The surface this nanobody covers on its target, a peptidyl-prolyl cis-trans isomerase, is a hydrophobic pocket of aromatic and aliphatic side chains, together with a neighbouring loop that carries an arginine. All structures and binding outcomes here are computed predictions, and none comes from an assay.

Target sequence: MSFGQRDYDRTKPEIDFPGETPPTELVVEDLIEGSGPAVEAGSRVQVHYVGVAWSTGEEFDASWNRGTPLPLTVGVGQVIAGWDQGLLGMKVGGRRRLEIPPHLGYGARGAGSAIGPNETLIFVCDLVSVD

Starting binder: QVQLQESGGGLVQPGGSLRLSCAASGSISNLYEMGWYRQDPGKGRELVALITSDGETKYAGSVKGRFTISRDNAKNTVYLEMSSLKPEDTAVYYCNAIEPKKGPLLDSFWGQGTQVTVSS

Backbone model:
């Protein structure tokens, strides 16, 4: 059974900078509570997101800039561990902030030029739909 | 693209040892995680061992204490040292590597597999 908003009308969020010290564990904060069934491992979802590097405060990626949500399956290693863990329990229409320490992100090696070593990531994720 | 080549499989007696190797080649940027999975006929692949680029490891309970995973980041190669082998370790062993994509996505790459057979 698919759950989702037929007419998704929220806009790209601005990401607030947290404190001075990045977290050592995953921090999950619901900014907007969704409705319907909660996401579980194996859920096929579509997610809008904005990602910002903690050290610079600069956006490194956003699905909003491409106009389409990112499709993925939660909990199966298709995405970084911070997402696989952090999206669990979200409900459609919700907006969730994730602060992801490096060991749940891209680790000591980073990811290309956009994500440096040992980078803490901030994502704000909107759950657009669940299949 | 990342390509993986396994070697080191074969036939061994119970209690014996083998060392599997898996070399990564191609367009490599960040092999975030490498590991070994195995597959019995008619079943899905099951995790044997993982190692991150930082050297953190994880093992299946059934191999803990008998198998050791390691990697040589300079050679983009992962190893599985298997000791005290049992008939139930008989399987095709697959090398796996994970590399970041754009955004939160990860690419997963698999080798062709190497047969390990433990039989008297």
């Amino acid at each position: 059974m698919s759950f989702g908003q037929r007419d998704y009308d929220r806009t790209k969020p601005e990401i607030d900078f947290p404190g001075e010290t990045p977290p050592t564990e995953l921090v999950v904060e619901d900014l907007i509570e969704g409705s319907g069934p909660a996401v579980e491992a194996g859920s096929r979802v579509q997610v809008h997101y904005v990602g910002v590097a903690w050290s610079t405060g600069e956006e490194f990626d956003a699905s909003w800039n491409r106009g389409t949500p990112l499709p993925l399956t939660v909990g199966v290693g298709q995405v970084i561990a911070g997402w696989d863990q952090g999206l669990l329990g979200m409900k459609v229409g919700g907006r969730r902030r994730l602060e992801i320490p490096p060991h749940l992100g891209y680790g000591a090696r980073g990811a290309g030029s956009a994500i440096g070593p040992n980078e803490t990531l901030i994502f704000v994720c909107d759950l657009v739909s669940v299949d | 693209q990342v390509q993986l080549q396994e070697s080191g499989g074969g036939l061994v007696q119970p209690g014996g040892s083998l060392r599997l190797s898996c070399a990564a080649s191609g367009s490599i940027s960040n092999l975030y995680e490498m590991g070994w999975y195995r597959q019995d006929p008619g079943k899905g692949r099951e995790l044997v061992a993982l190692i991150t680029s930082d050297g953190e490891t994880k093992y299946a309970g059934s191999v803990k204490g008998r198998f050791t995973i390691s990697r040589d980041n300079a050679k983009n190669t992962v190893y599985l040292e298997m000791s005290s082998l049992k008939p139930e370790d008989t399987a095709v062993y697959y090398c796996n590597a994970i590399e970041p994509k754009k955004g939160p996505l990860l690419d997963s790459f698999w080798g062709q597999g190497t047969q390990v057979t433990v039989s008297s």

Numbering runs sequentially along each chain, without an antibody scheme. At the start, the binder's CDR3 loop meets the pocket around target Y49, L70, V79, I80, W83 and Y106, while CDR1 reaches toward target R109.

## Round 1: L105F

Binder L105, in CDR3, rests against target L70 and Q78. Is predicted binding lower or higher after L105F?

Much lower, and the starting design remains the running best. The variant cannot be placed reliably. Phenylalanine is also hydrophobic, but its rigid ring may be too broad here.

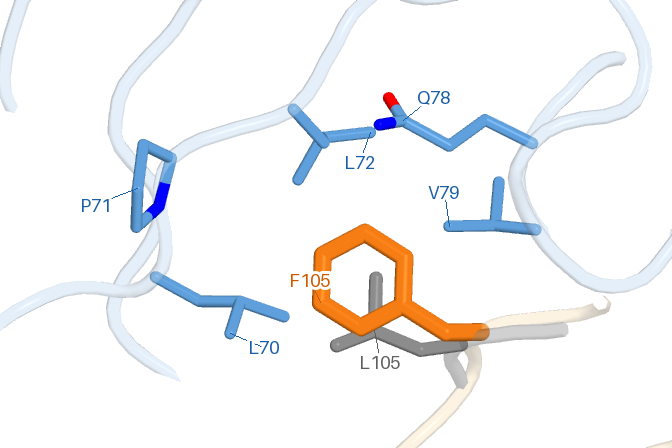
L105F near target L70, Q78 and V79, with the old side chain gray, the new one orange and target residues blue. The close-ups each come from a single predicted structure, whose polar contacts are dashed; the text follows the consensus of the predictions, so the two can differ.

## Round 2: P104R

Binder P104 nestles among target Y49, L70, V79 and W83 and shares a backbone hydrogen bond with I80. True or false: with P104R, the binder no longer binds as well as the running best.

True; it is predicted to bind far less well, so proline stays. No dependable pose emerges, plausibly because burying a long, charged side chain in a hydrophobic pocket is costly.

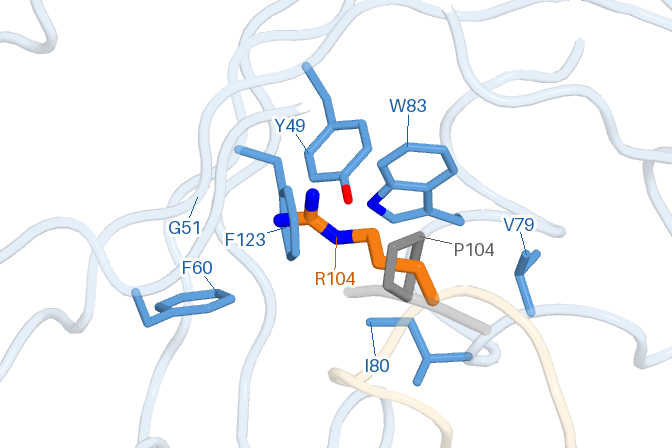
P104R laid onto the earlier pose, among target Y49, V79, I80 and W83.

## Round 3: S29G

Binder S29, in CDR1, only grazes target R109. How is binding affected by S29G?

It isn't, really, in the prediction, and serine stays. Glycine makes no lasting contact, which suggests that the serine side chain contributes little.

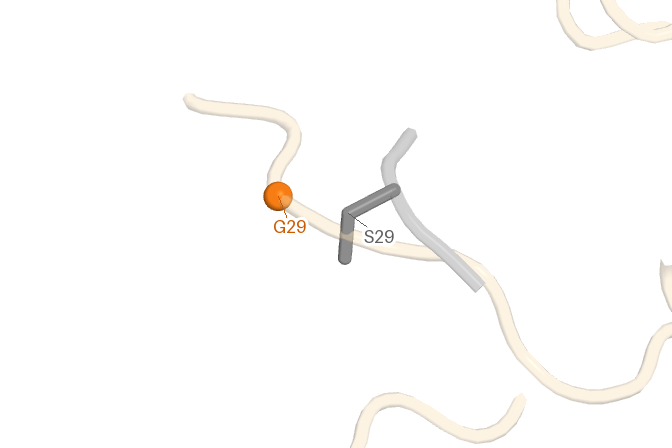
S29G, with no target residue close enough to draw.

## Round 4: L105M

Binder L105 lies against target L70 and Q78. Does L105M compromise binding?

No, predicted binding is intact, though no better, so leucine stays. Methionine touches the same two residues. Elsewhere, binder D54 meets target A108, and binder R71 nears the like-charged target R109. A flexible hydrophobic chain apparently fits where a ring does not.

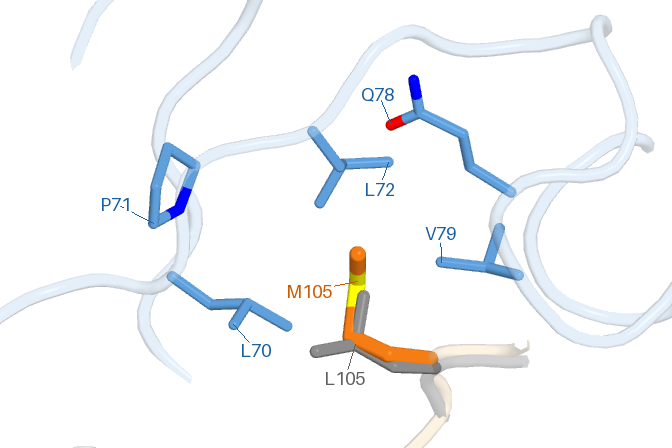
L105M beside target L70, Q78 and V79.

## Round 5: L106F

Binder L106 contacts target Q78, V79 and I80, and its backbone hydrogen-bonds to that of Q78. How does binding shift, if at all, with L106F?

It is predicted to shift sharply downward, and the substitution is dropped. The variant's placement is uncertain; the larger ring may pry the paired backbones apart.

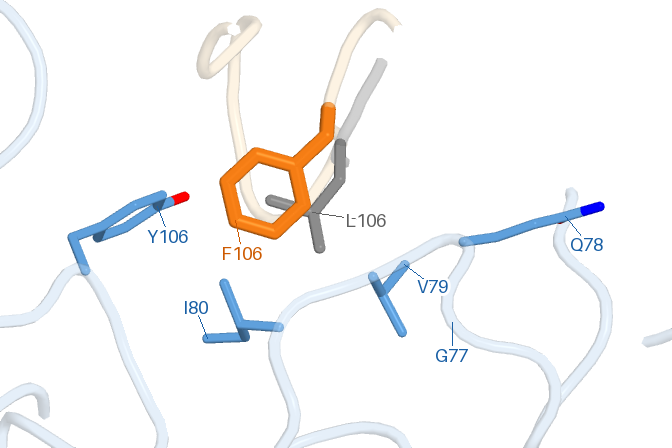
L106F beside target Q78, V79 and I80.

## Round 6: P100Y+P104M

Binder P100 sits against target Y106 and A111, while binder P104 occupies the pocket by target Y49 and W83. If the budget covers only variants that improve binding, does P100Y+P104M qualify?

It doesn't; computed binding falls steeply, and both prolines stay. There is no trustworthy pose. Losing two prolines may loosen CDR3, but neither substitution can be blamed individually.

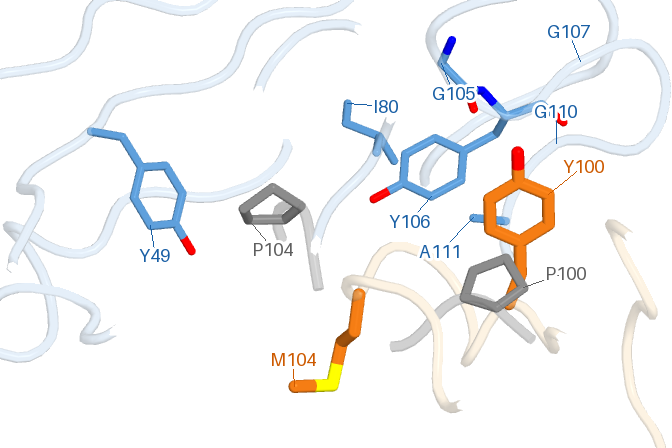
P100Y+P104M laid onto the earlier pose, near target Y49, I80, Y106 and A111.

## Round 7: S29P+N30S

Binder S29 brushes target R109, while binder N30 leans on R109 and hydrogen-bonds to the backbone of target G110. Is predicted binding lower or higher after S29P+N30S?

Lower, so the pair is set aside. With no reliable pose, the cause is unclear: a stiffened CDR1, the loss of asparagine's contacts, or both could be responsible.

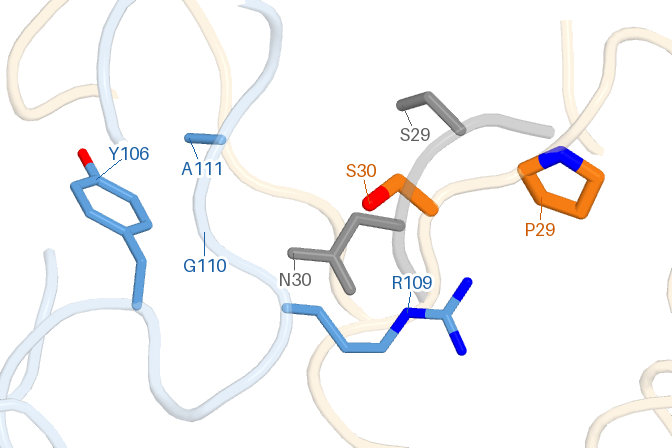
S29P+N30S laid onto the earlier pose, near target R109 and G110.

## Round 8: G103N

The backbone of binder G103 hydrogen-bonds to target D61 and Y106. True or false: G103N leaves the binder weaker than the running best.

True, and by a wide predicted margin, so glycine stays. The variant finds no convincing placement. This turn probably needs glycine's small size or its unusual backbone freedom.

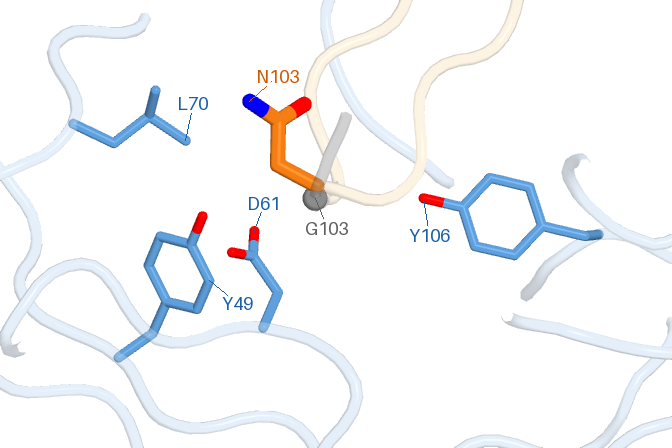
G103N near target Y49, D61, L70 and Y106.

## Round 9: S53E

Binder S53, in CDR2, makes only glancing contact with target R109. What does S53E do to binding?

Very little, as modelled, and it is not carried forward. Glutamate lies against target A108 and R109 and hydrogen-bonds to their backbones, while binder D54 also reaches A108. The cost of stripping water from a charged group may cancel these gains.

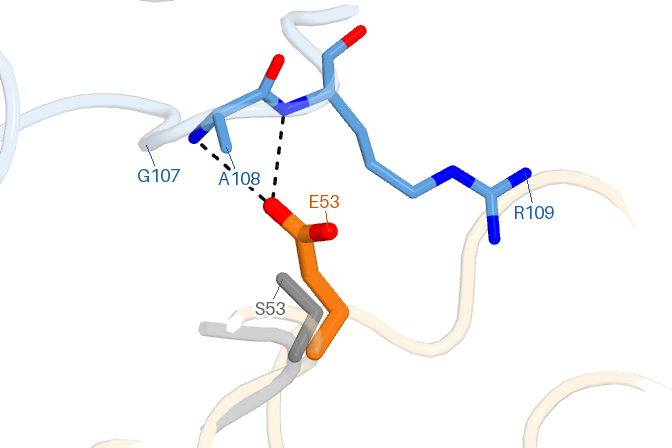
S53E beside target G107, A108 and R109.

## Round 10: S53F+K102Y

Binder S53 skims target R109, and binder K102, in CDR3, hardly reaches target D61. Does S53F+K102Y compromise binding?

It doesn't; it strengthens predicted binding and becomes the running best. F53 lies against target R109, and Y102 against target L70. Aromatic rings suit both arginine's flat, charged end and leucine's nonpolar surface, so either substitution or both could supply the gain.

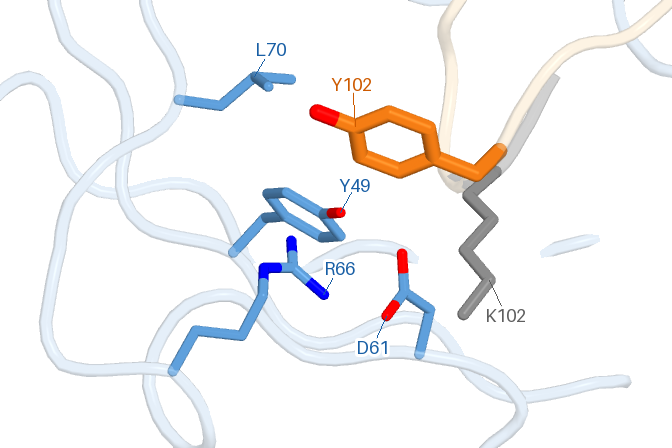
K102Y near target Y49, D61, R66 and L70.

## Round 11: Y32L

Binder Y32, in CDR1, touches target G105 and Y106 and hydrogen-bonds to the G105 backbone. Which way, if any, does binding shift with Y32L?

It shifts upward in the prediction, and Y32L joins the running best. Leucine keeps only the contact with target Y106. The contacts alone do not explain the gain, though a smaller side chain may let neighbouring loops settle better.

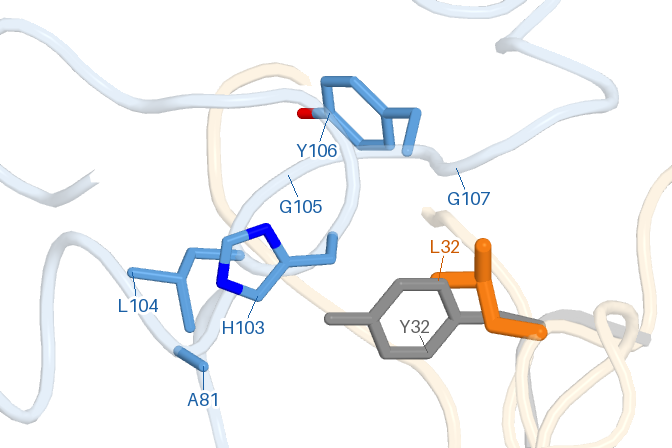
Y32L near target G105, Y106 and G107.

## Round 12: N30V

In the running best, binder N30 now only brushes target R109. On a budget reserved for improvements, does N30V qualify?

It doesn't; predicted binding goes down, and valine is dropped. It presses against target R109, but the backbone of binder S29 loses a hydrogen bond that it had been making to that arginine. The branched side chain may distort CDR1.

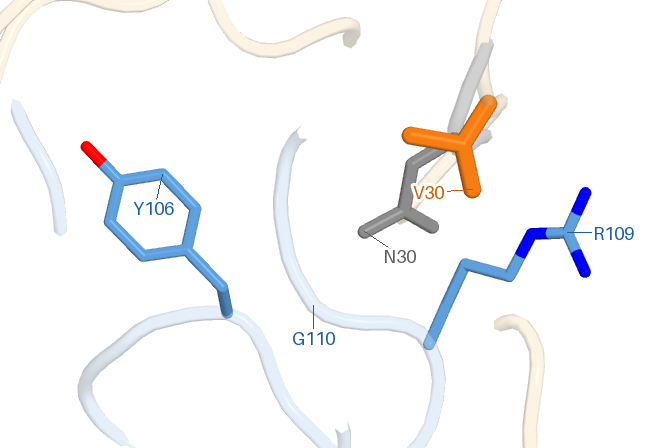
N30V near target Y106, R109 and G110.

## Round 13: N30G

Binder N30 still has just its light contact with target R109. Is predicted binding lower or higher after N30G?

Higher, and this becomes the running best. Glycine also only grazes R109, while binder L32 loses contact with target Y106 and binder L106 stops resting against target Q78. These changes do not account for the gain. Backbone freedom may help here, which would fit valine's poorer showing.

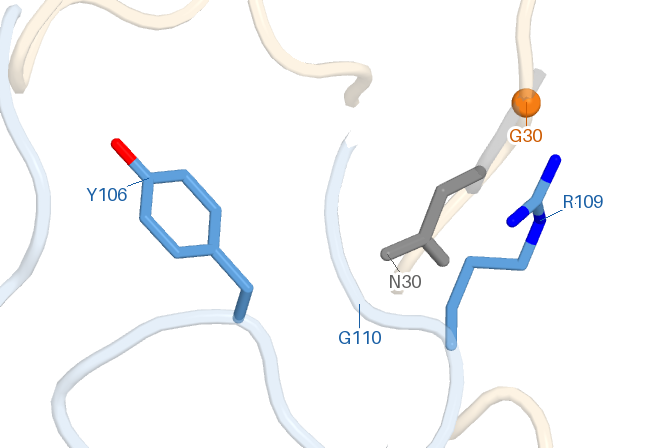
N30G near target Y106, R109 and G110.

## Round 14: E56I

Binder E56, in CDR2, has no consistent contact with the target. True or false: with E56I, the binder binds less well than the running best.

False; it is expected to bind about as well, and glutamate stays. Isoleucine makes no lasting contact either, so this position seems to lie outside the interface.

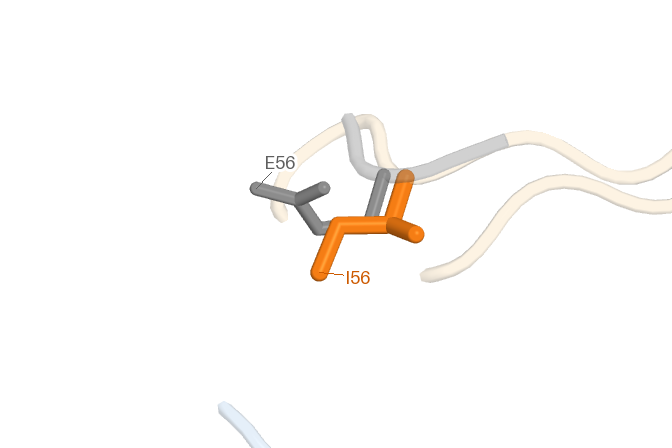
E56I, with no target residue near enough to show.

## Round 15: P100R

Binder P100 rests on target Y106 and A111. How is binding affected by P100R?

Very negatively, according to the prediction, so proline stays. Arginine touches the same residues, and the backbone of binder L31 even gains a hydrogen bond to target R109, so the contacts leave the drop unexplained. Proline's rigidity may be what holds CDR3 in shape.

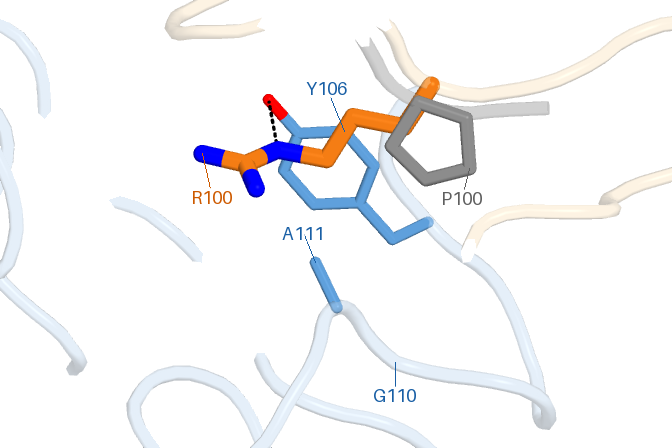
P100R beside target Y106, G110 and A111.

## Round 16: S29P

The backbone of binder S29 hydrogen-bonds to target R109. Does S29P compromise binding?

Yes, predicted binding is compromised, and serine stays. Proline loses the bond and merely skims R109, although binder L32 regains contact with target Y106. Since glycine was tolerated earlier, proline's constraint on the backbone is a likelier cause than the missing hydroxyl.

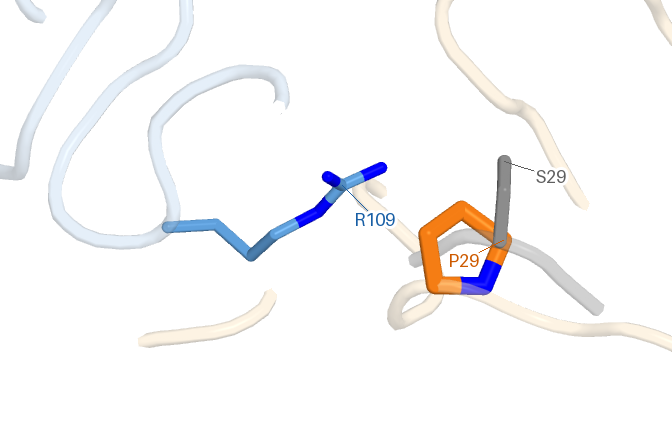
S29P beside target R109.

## Which design comes out best?

The design from round 13, carrying N30G+Y32L+S53F+K102Y, is predicted to bind far better than the start, and its interface is modelled with confidence.

Final binder: QVQLQESGGGLVQPGGSLRLSCAASGSISGLLEMGWYRQDPGKGRELVALITFDGETKYAGSVKGRFTISRDNAKNTVYLEMSSLKPEDTAVYYCNAIEPKYGPLLDSFWGQGTQVTVSS

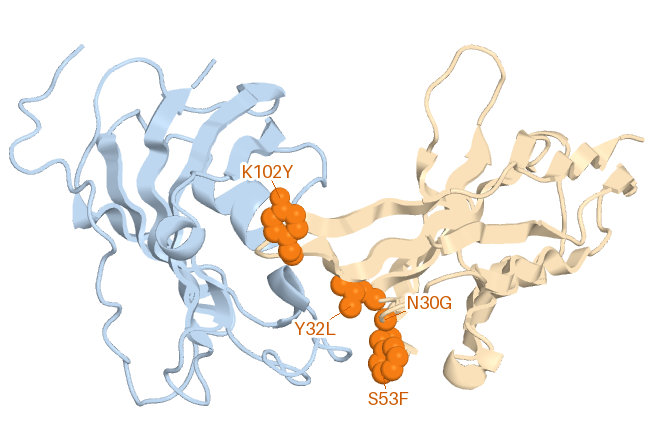
The whole final complex, with the target pale blue, the binder pale orange and the side chains that differ from the start as orange spheres.

## What does this target want from a binder?

The predictions favor a compact, shape-matched CDR3 at the pocket. Binder P104 sits among target Y49, L70, V79 and W83, and binder P100 covers target Y106 and A111. Backbone hydrogen bonds tie binder G103 to target D61 and Y106, binder P104 to target I80, and binder L106 to target Q78. Both prolines and the glycine are best kept, with leucine or methionine at binder position 105 and leucine at 106.

Around that core, the predictions favor aromatic rings at binder positions 53 and 102, tested only as a pair, facing target R109 and L70 respectively. In CDR1 they favor glycine at 30, leucine at 32, which ends up against target R109, and a backbone at 29 free to hydrogen-bond to that arginine.

They argue against phenylalanine at binder positions 105 or 106, arginine at 100 or 104, asparagine at 103, valine at 30 and proline at 29. Extra contacts alone, as with S53E, do not guarantee better predicted binding.